# Fitting a nanobody to a helix and the loop beside it

A tyrosine sits near the end of a largely hydrophobic helix in ABC-three component system middle component 6, a protein from Micrococcales. Among neighboring alanines and leucines, it offers a binder both a broad ring and a hydroxyl group. This helix and a nearby strand and loop form the site for our nanobody.

The target sequence: MTIGSEILEELREPTSVSALWERYNARQRSAAKSRRITFDWFSLALAALYAMRLVDTSDSGYIRRAHVS

The starting nanobody: DVQLVESGGGLVHPGGSLRLSCAASGRLGSRDVLGWFRQAPGKDREFVAAINWSGGSTYYADSVQGRFTISRDNDKNSVYLQMNSLKPEDTAVYYCAAIRYSSSGSGDILSLYWGRGTQVTVSS

Structure prediction before any mutation:
Amino acid sequence: MTIGSEILEELREPTSVSALWERYNARQRSAAKSRRITFDWFSLALAALYAMRLVDTSDSGYIRRAHVS
Amino acid sequence: DVQLVESGGGLVHPGGSLRLSCAASGRLGSRDVLGWFRQAPGKDREFVAAINWSGGSTYYADSVQGRFTISRDNDKNSVYLQMNSLKPEDTAVYYCAAIRYSSSGSGDILSLYWGRGTQVTVSS
Repeated sequence: MTIGSEILEELREPTSVSALWERYNARQRSAAKSRRITFDWFSLALAALYAMRLVDTSDSGYIRRAHVS
Repeated sequence: DVQLVESGGGLVHPGGSLRLSCAASGRLGSRDVLGWFRQAPGKDREFVAAINWSGGSTYYADSVQGRFTISRDNDKNSVYLQMNSLKPEDTAVYYCAAIRYSSSGSGDILSLYWGRGTQVTVSS
């Protein structure tokens, strides 16, 4: 499971970047992972999802899953 | 806003190396992500590598990890992709992309800029 798919799992509704990070980071803590990603790495993964059109943003700055097909 | 120009593509034999360059014309900010994507004929565009412009953290697709290296030169406003141990499966048009985070209200907006692409062909 990639970090990109983990981000998409947290996007059940339009969510700000900061709120999405908080949810993702809480998931890392509860999973007791030996390696935790940083916010910089999270932002790279989110940017990649956006470039691949898997997420988009509203004018008010909320992230959401992009429409598929 | 930001214009991106790729160069360095070409034809190489399997196992060879190429270095792609992406020159940006325009101001790159501390929240910008630069990356490389590729599109092979008949396939969707796929992620290759990305770098935070300010902090220099990097991220790679599994298929290129250990073979490709993304880097940046802030003075030249440029991003590079060193491609080693090239395989026929790496054949594609390679695109430079910039992804910008901008504040909007209490949230953030992402903006996306693409270069025109440079062809990389790996063939015996």

All structures and outcomes here are computed, not measured, so read every binding effect as a prediction. Numbering runs sequentially along each chain and follows no antibody scheme.

The nanobody's CDR2 loop lies by target W41 and L44, its framework covers target A48, A51 and M52, and its CDR3 reaches from that tyrosine, target Y50, to the loop around target S60. Each trial mutates the incumbent, the best design so far, and mutations carry forward only when the variant takes its place.

## CDR3 along the helix and strand

Trial 1 is Y59D/Y101D/L110I. Binder Y59 rests on target W41 and L44. Binder Y101 lies against target V17, S43 and L46 and hydrogen-bonds to the helix backbone at S43 and A47. Binder L110 contacts target Y50 and T57, with a bond from its backbone to the tyrosine. Judged against the incumbent, the set confers greatly diminished predicted binding. No reliable complex emerges, but trading rings for short, charged groups probably suits this greasy surface poorly.

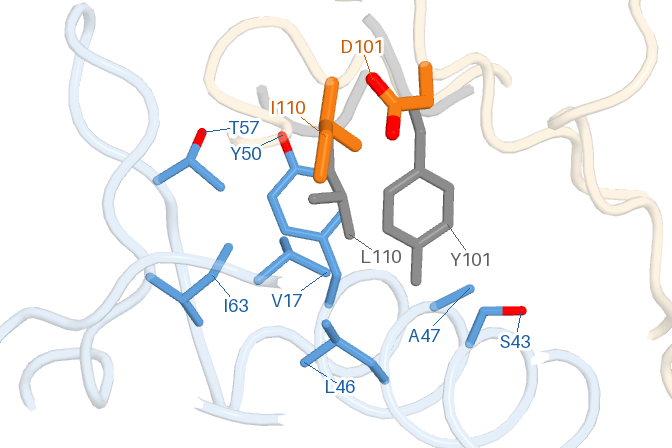
L110I and Y101D are overlaid on the earlier complex near target S43, L46 and Y50, with old side chains gray, new ones orange and target residues blue. Throughout, dashed lines are the polar contacts of just the one model drawn; the discussion ignores those that don't recur across predictions.

Trial 2, Y101D/I109W/L110I, repeats two of those mutations and enlarges binder I109, which grazes target T57 through D59 and G61. It yields a binder expected to grip less firmly than the incumbent. Its placement is uncertain, though the missing binder Y101 ring is again a suspect.

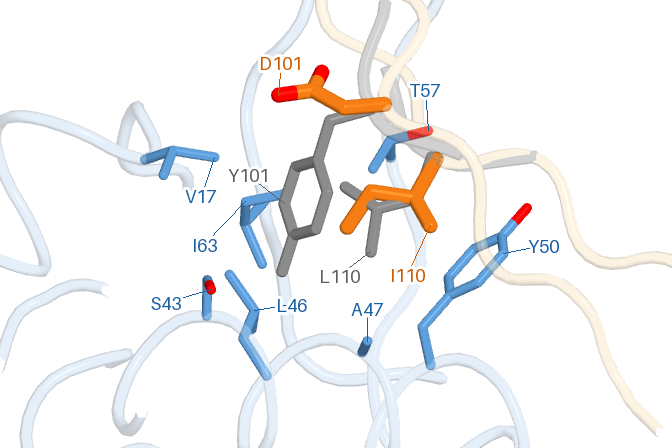
L110I and Y101D are superimposed on the earlier complex beside target V17, A47 and T57.

Trial 3 is T58F/D108N/L110Y. Binder T58 skims target W41 and L44, and binder L110 sits on target Y50 and T57. Binder D108 touches target V17 and bonds backbone to backbone with target G61. The predicted effect is strongly unfavorable for binding. The new contacts are unresolved, but tyrosine may be too large for the leucine's place.

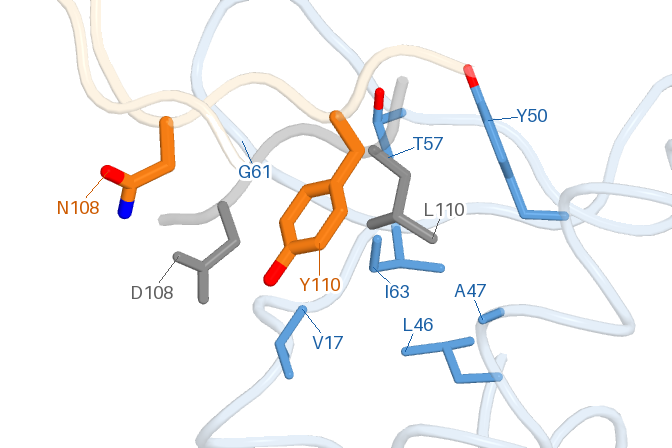
L110Y and D108N are laid over the earlier complex near target V17, Y50 and G61.

Trial 4, I99W/D108P/I109L, changes binder I99, which covers target A47 and A51, along with the pair beside target G61. Against the incumbent, it confers much weaker modeled binding, with no dependable docking. Tryptophan could crowd the helix, and proline, lacking a backbone NH, could disturb the pairing with the target strand.

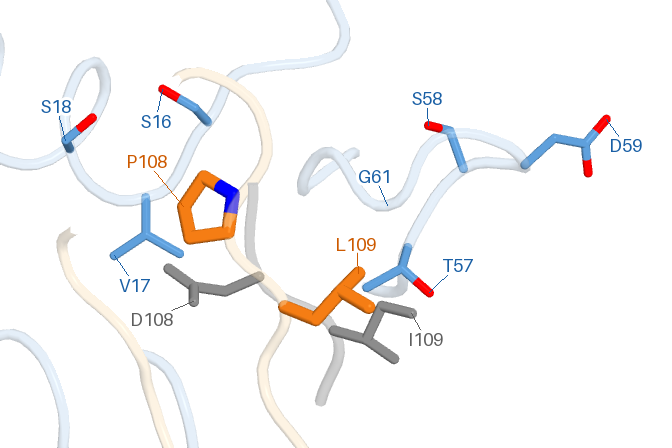
D108P and I109L appear beside target V17, T57 and G61.

## CDR2 and the loop-facing side of CDR3

Trial 5, Y59W/I99F/S104P, enlarges the residues over target W41 and L44 and over target A47 and A51. It also replaces binder S104, which bonds to the backbone of target D59. The resulting binder is predicted to hold less firmly. Its position is unclear, so extra bulk and a stiffened loop both remain possible causes.

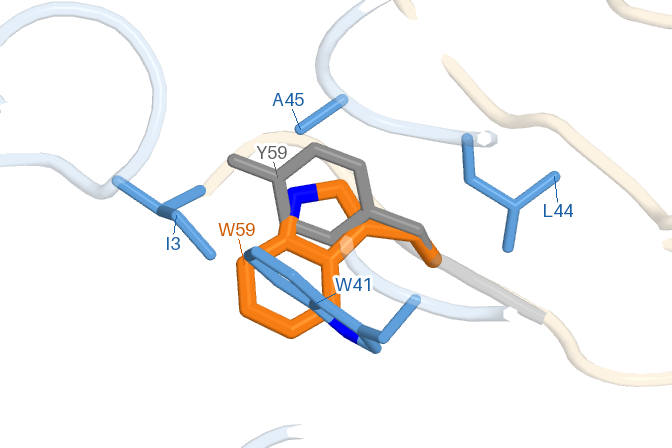
Y59W is overlaid on the earlier complex among target I3, W41, L44 and A45.

Trial 6, G107R/D108P/I109T, rewrites the stretch that pairs with target G61, including binder G107, which brushes target S60 and G61. The computed effect on binding is very unfavorable. No trustworthy arrangement results, but losing a flexible glycine while gaining a proline plausibly reshapes CDR3.

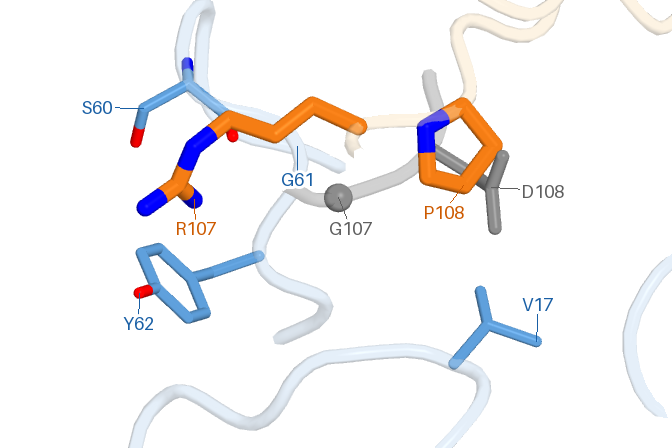
D108P and G107R are placed on the earlier complex by target V17, S60, G61 and Y62.

Trial 7 is Y59F/Y101H/D108E, altering the tyrosines on target L44 and S43 and the aspartate on target V17. Relative to the incumbent, it confers sharply reduced predicted binding. The contacts cannot be read reliably, though histidine may be too short to reproduce the hydrogen bonds of binder Y101.

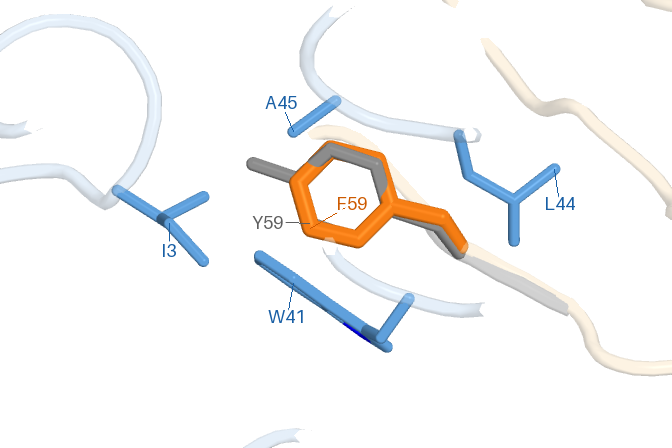
Y59F is superimposed on the earlier complex next to target W41 and L44.

Trial 8 is S57A/Y59D/L112I. Binder S57 lightly touches target D40 and L44, binder Y59 covers target W41 and L44, and binder L112 meets target Y50 and A51. This yields a binder with a looser expected grip. Its geometry is uncertain, but a carboxylate facing hydrophobic residues is a likely cost.

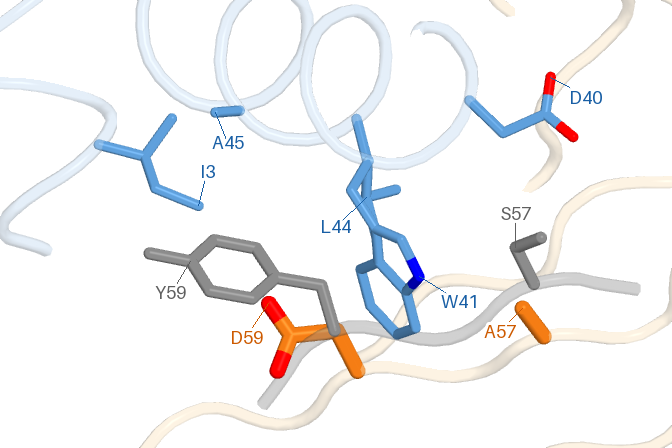
Y59D and S57A are shown with target D40, W41 and L44.

Trial 9 is T58S/S104R/L112A. The threonine skims target W41 and L44, the serine bonds to the backbone of target D59, and the leucine lies on target Y50 and A51. The predicted effect is strongly favorable for binding, and all three mutations enter the new incumbent.

Binder S58 stays peripheral, R104 exchanges the hydrogen bond for packing along target S60 and G61, and binder A112 keeps contact with target Y50. Elsewhere, binder N52 gains a bond to the backbone of target D40 and binder I109 settles on target T57, while binder D108 leaves target V17. Longer reach at the loop and less bulk at the helix may let the nanobody seat better, but no mutation can be credited alone.

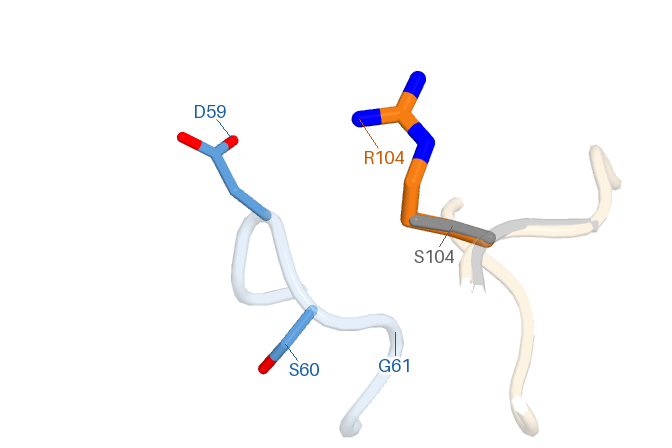
S104R is shown beside target D59, S60 and G61.

## The helix face and its rim

Trial 10 is Y59E/Y101H/L110I. In this incumbent, binder Y59 contacts target I3, L44 and A45, binder Y101 touches and bonds to target S43, and binder L110 remains on target Y50 and T57. Judged against that design, the set confers far poorer modeled binding. No clear complex forms, and charge on a hydrophobic patch is only one candidate cause, since the other mutations also appear in earlier losses.

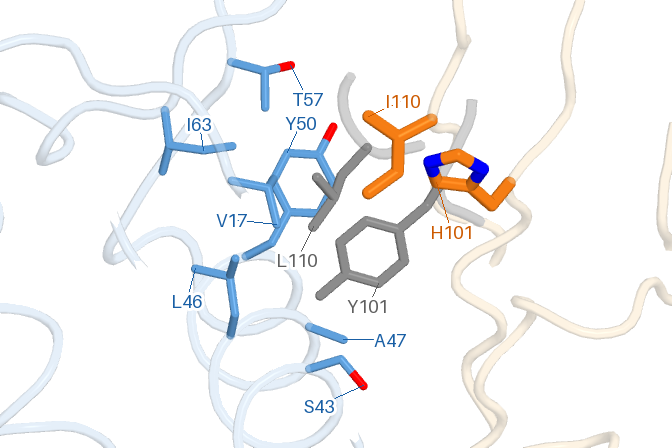
L110I and Y101H are laid over the earlier complex near target S43, Y50 and T57.

Trial 11, R104E/G107L/D108E, centers on target G61, which the arginine lies against, the glycine grazes and the aspartate's backbone bonds to. It yields a binder predicted to grip much less firmly. The placement is unreliable, but reversing a charge near target D59 could introduce repulsion.

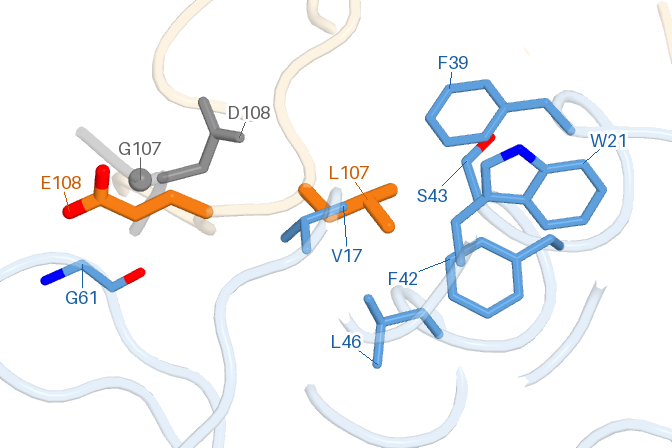
G107L and D108E are overlaid on the earlier complex with target V17, S43, L46 and G61.

Trial 12 is I99L/I109H/A112L, at positions touching target A47 and A51, target T57 and target Y50, respectively. The expected effect on binding is heavily unfavorable, and no firm contacts are available to explain it. Restoring binder L112 may undo part of trial 9's gain, though either isoleucine could matter as much.

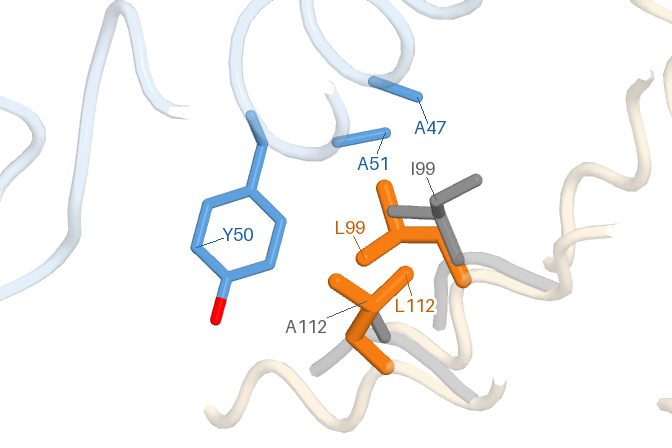
I99L and A112L are set on the earlier complex beside target A47, Y50 and A51.

Trial 13, S58Y/Y59T/L110Y, changes the CDR2 pair by target L44 and the leucine on target Y50 and T57. Compared with the incumbent, it confers greatly diminished computed binding, without a settled structure. As in trial 3, rings arrive together at binder positions 58 and 110, so crowding at either is plausible.

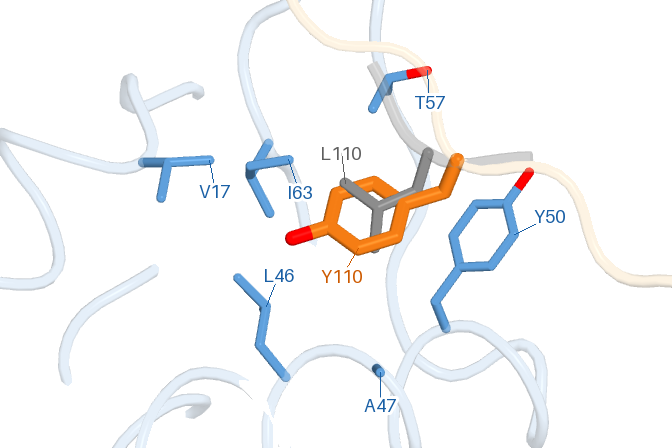
L110Y appears among target L46, Y50, T57 and I63.

Trial 14 is S58D/Y101S/S111I. Binder S58 brushes target W41 and L44, binder Y101 bonds to target S43, and binder S111 just reaches target Y50. The variant is expected to hold the target far less firmly. Its contacts are uncertain, but serine probably cannot span the gap that tyrosine fills.

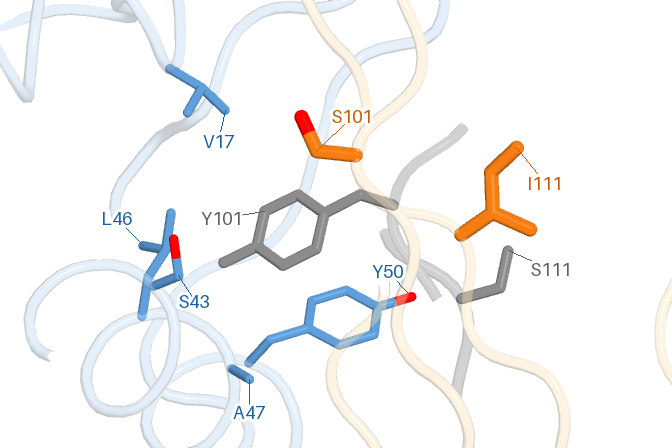
Y101S and S111I are shown with target S43, A47 and Y50.

Trial 15, S58T/Y101I/R104Y, replaces the serine near target W41, the tyrosine on target S43 and the arginine along target S60 and G61. The modeled effect is strongly unfavorable for binding. No convincing fit emerges, though isoleucine's lack of a hydrogen-bonding side chain may contribute, as may losing the arginine.

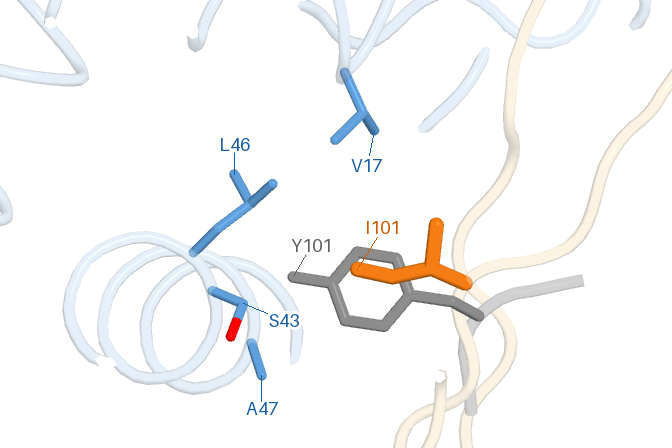
Y101I is drawn with target V17, S43, L46 and A47.

## Around target L44 and the strand edge

Trial 16 is Y59M/S102T/I109V. Binder Y59 lies on target I3, L44 and A45, binder S102 has no consistent partner, and binder I109 rests on target T57. Judged against the incumbent, the set confers improved predicted binding, and all three mutations carry forward.

Binder M59 fits against target W41, L44 and A45, while binder T102 still lacks a partner and V109 only skims the target strand. Binder F47 gains target M1, binder D108 regains target V17, and the backbone of binder L110 adds a bond to target T57. Flexible methionine may mold to the helix while valine lets the neighboring backbone approach, although their contributions cannot be separated.

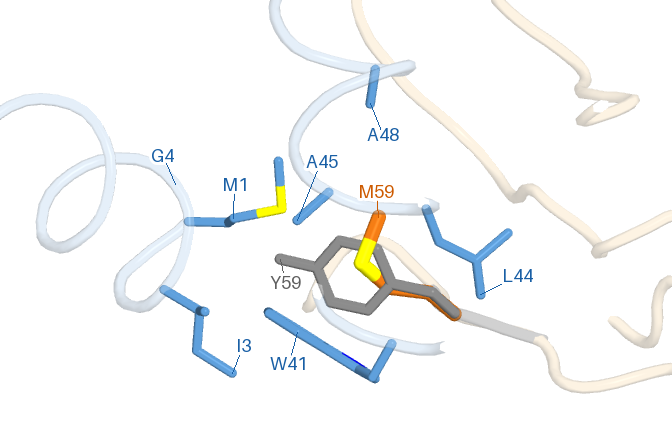
Y59M is shown among target I3, W41, L44 and A45.

Trial 17 is N52Q/I99F/V109A. Binder N52 bonds to the backbone of target D40 and touches target L44, binder I99 covers target A47 and A51, and binder V109 grazes the strand around target T57. This yields a binder with a much weaker predicted grip.

Binder Q52 touches target D40 without the bond, binder F99 trades target A51 for Y50, and binder A109 makes only glancing contact. Binder V33, F37 and F47 lose target A47, M52 and M1, respectively, suggesting that the larger side chains push the helix away.

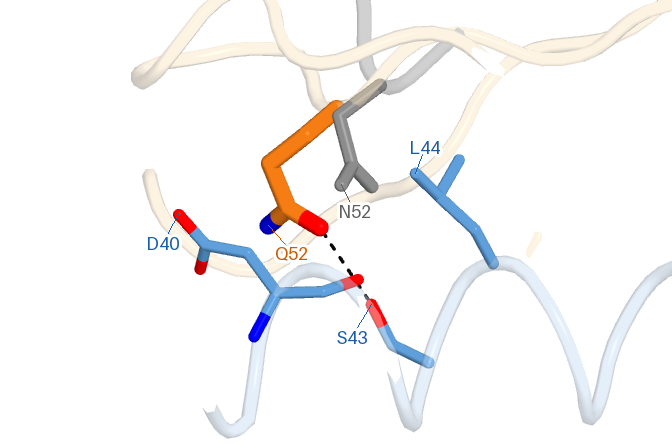
N52Q appears beside target D40, S43 and L44.

Trial 18 is A50L/S106T/L110V. Binder A50 brushes target L44, binder S106 brushes target S16 and Y62, and binder L110 both contacts and bonds to target Y50 and T57. The computed effect on binding is very unfavorable.

Binder L50 reaches target A47 and A48, binder T106 changes little, and V110 keeps its packing but loses its backbone bonds. Binder S57 gains target W41 and binder D108 bonds to target S18, yet the framework phenylalanines lose contacts with target M1, A48 and M52. Leucine may wedge the framework off the helix, while valine may shift the CDR3 backbone.

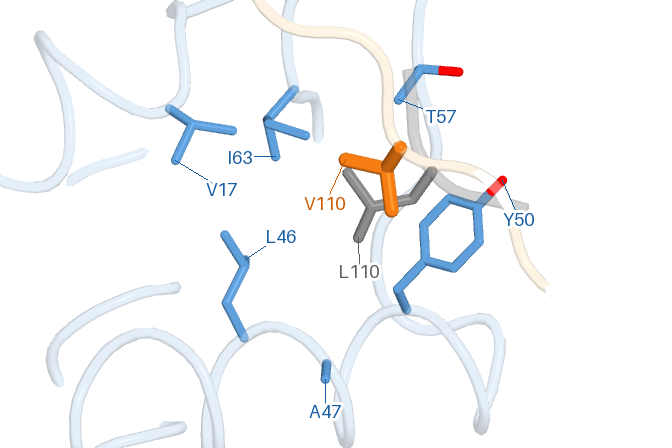
L110V is drawn with target Y50, T57 and I63.

Trial 19, A50G/S58D/G107W, alters light contacts with target L44, with target W41 and L44, and with target S16 and G61, respectively. Against the incumbent, it confers diminished predicted binding.

Binder G50 remains marginal, the backbone of binder D58 bonds to target W41, and binder W107 spreads across target S16, S60, G61 and Y62. However, the bonds from binder N52 to target D40 and from binder D108 to target G61 disappear, and binder R104 leaves target S60. The added packing apparently does not repay those losses.

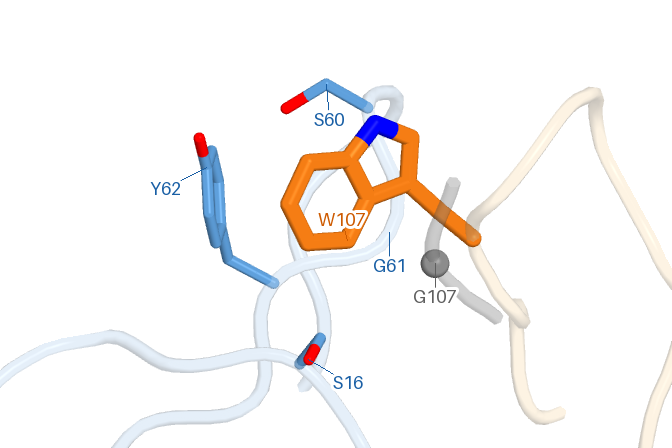
G107W is shown against target S16, S60, G61 and Y62.

## The whole interface

The best design comes from trial 16 and carries T58S/Y59M/S102T/S104R/I109V/L112A. Its predicted binding is far better than the starting nanobody's, with moderate confidence in the modeled interface.

Its sequence: DVQLVESGGGLVHPGGSLRLSCAASGRLGSRDVLGWFRQAPGKDREFVAAINWSGGSSMYADSVQGRFTISRDNDKNSVYLQMNSLKPEDTAVYYCAAIRYTSRGSGDVLSAYWGRGTQVTVSS

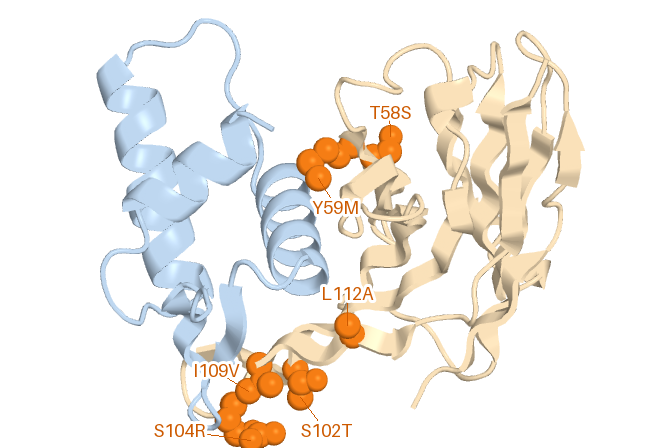
The final complex shows the target in pale blue and the binder in pale orange, with side chains that differ from the start as orange spheres.

Along the target helix, the predictions favor a close hydrophobic fit. Binder V33, F37, F47, I99 and W114 cover the face from target L44 to M52, and methionine suits binder position 59 beside target W41. Hydrogen bonds accompany that packing, with asparagine at binder 52 reaching target D40, tyrosine at binder 101 reaching target S43 and A47, and the backbone of binder D108 pairing with target G61. Around target Y50, the favored combination is leucine at binder 110 with a small residue at 112, alongside arginine at binder 104 for the target loop.

The predictions disfavor sets that put acids at binder 59, rings at 99, proline at 108 or bulk at 107, or that replace binder Y101 or L110. Because every mutation arrives with others, these are patterns and not isolated effects. Overall, they favor modest reshaping that preserves the backbone hydrogen bonds and framework contacts over extra bulk that displaces them.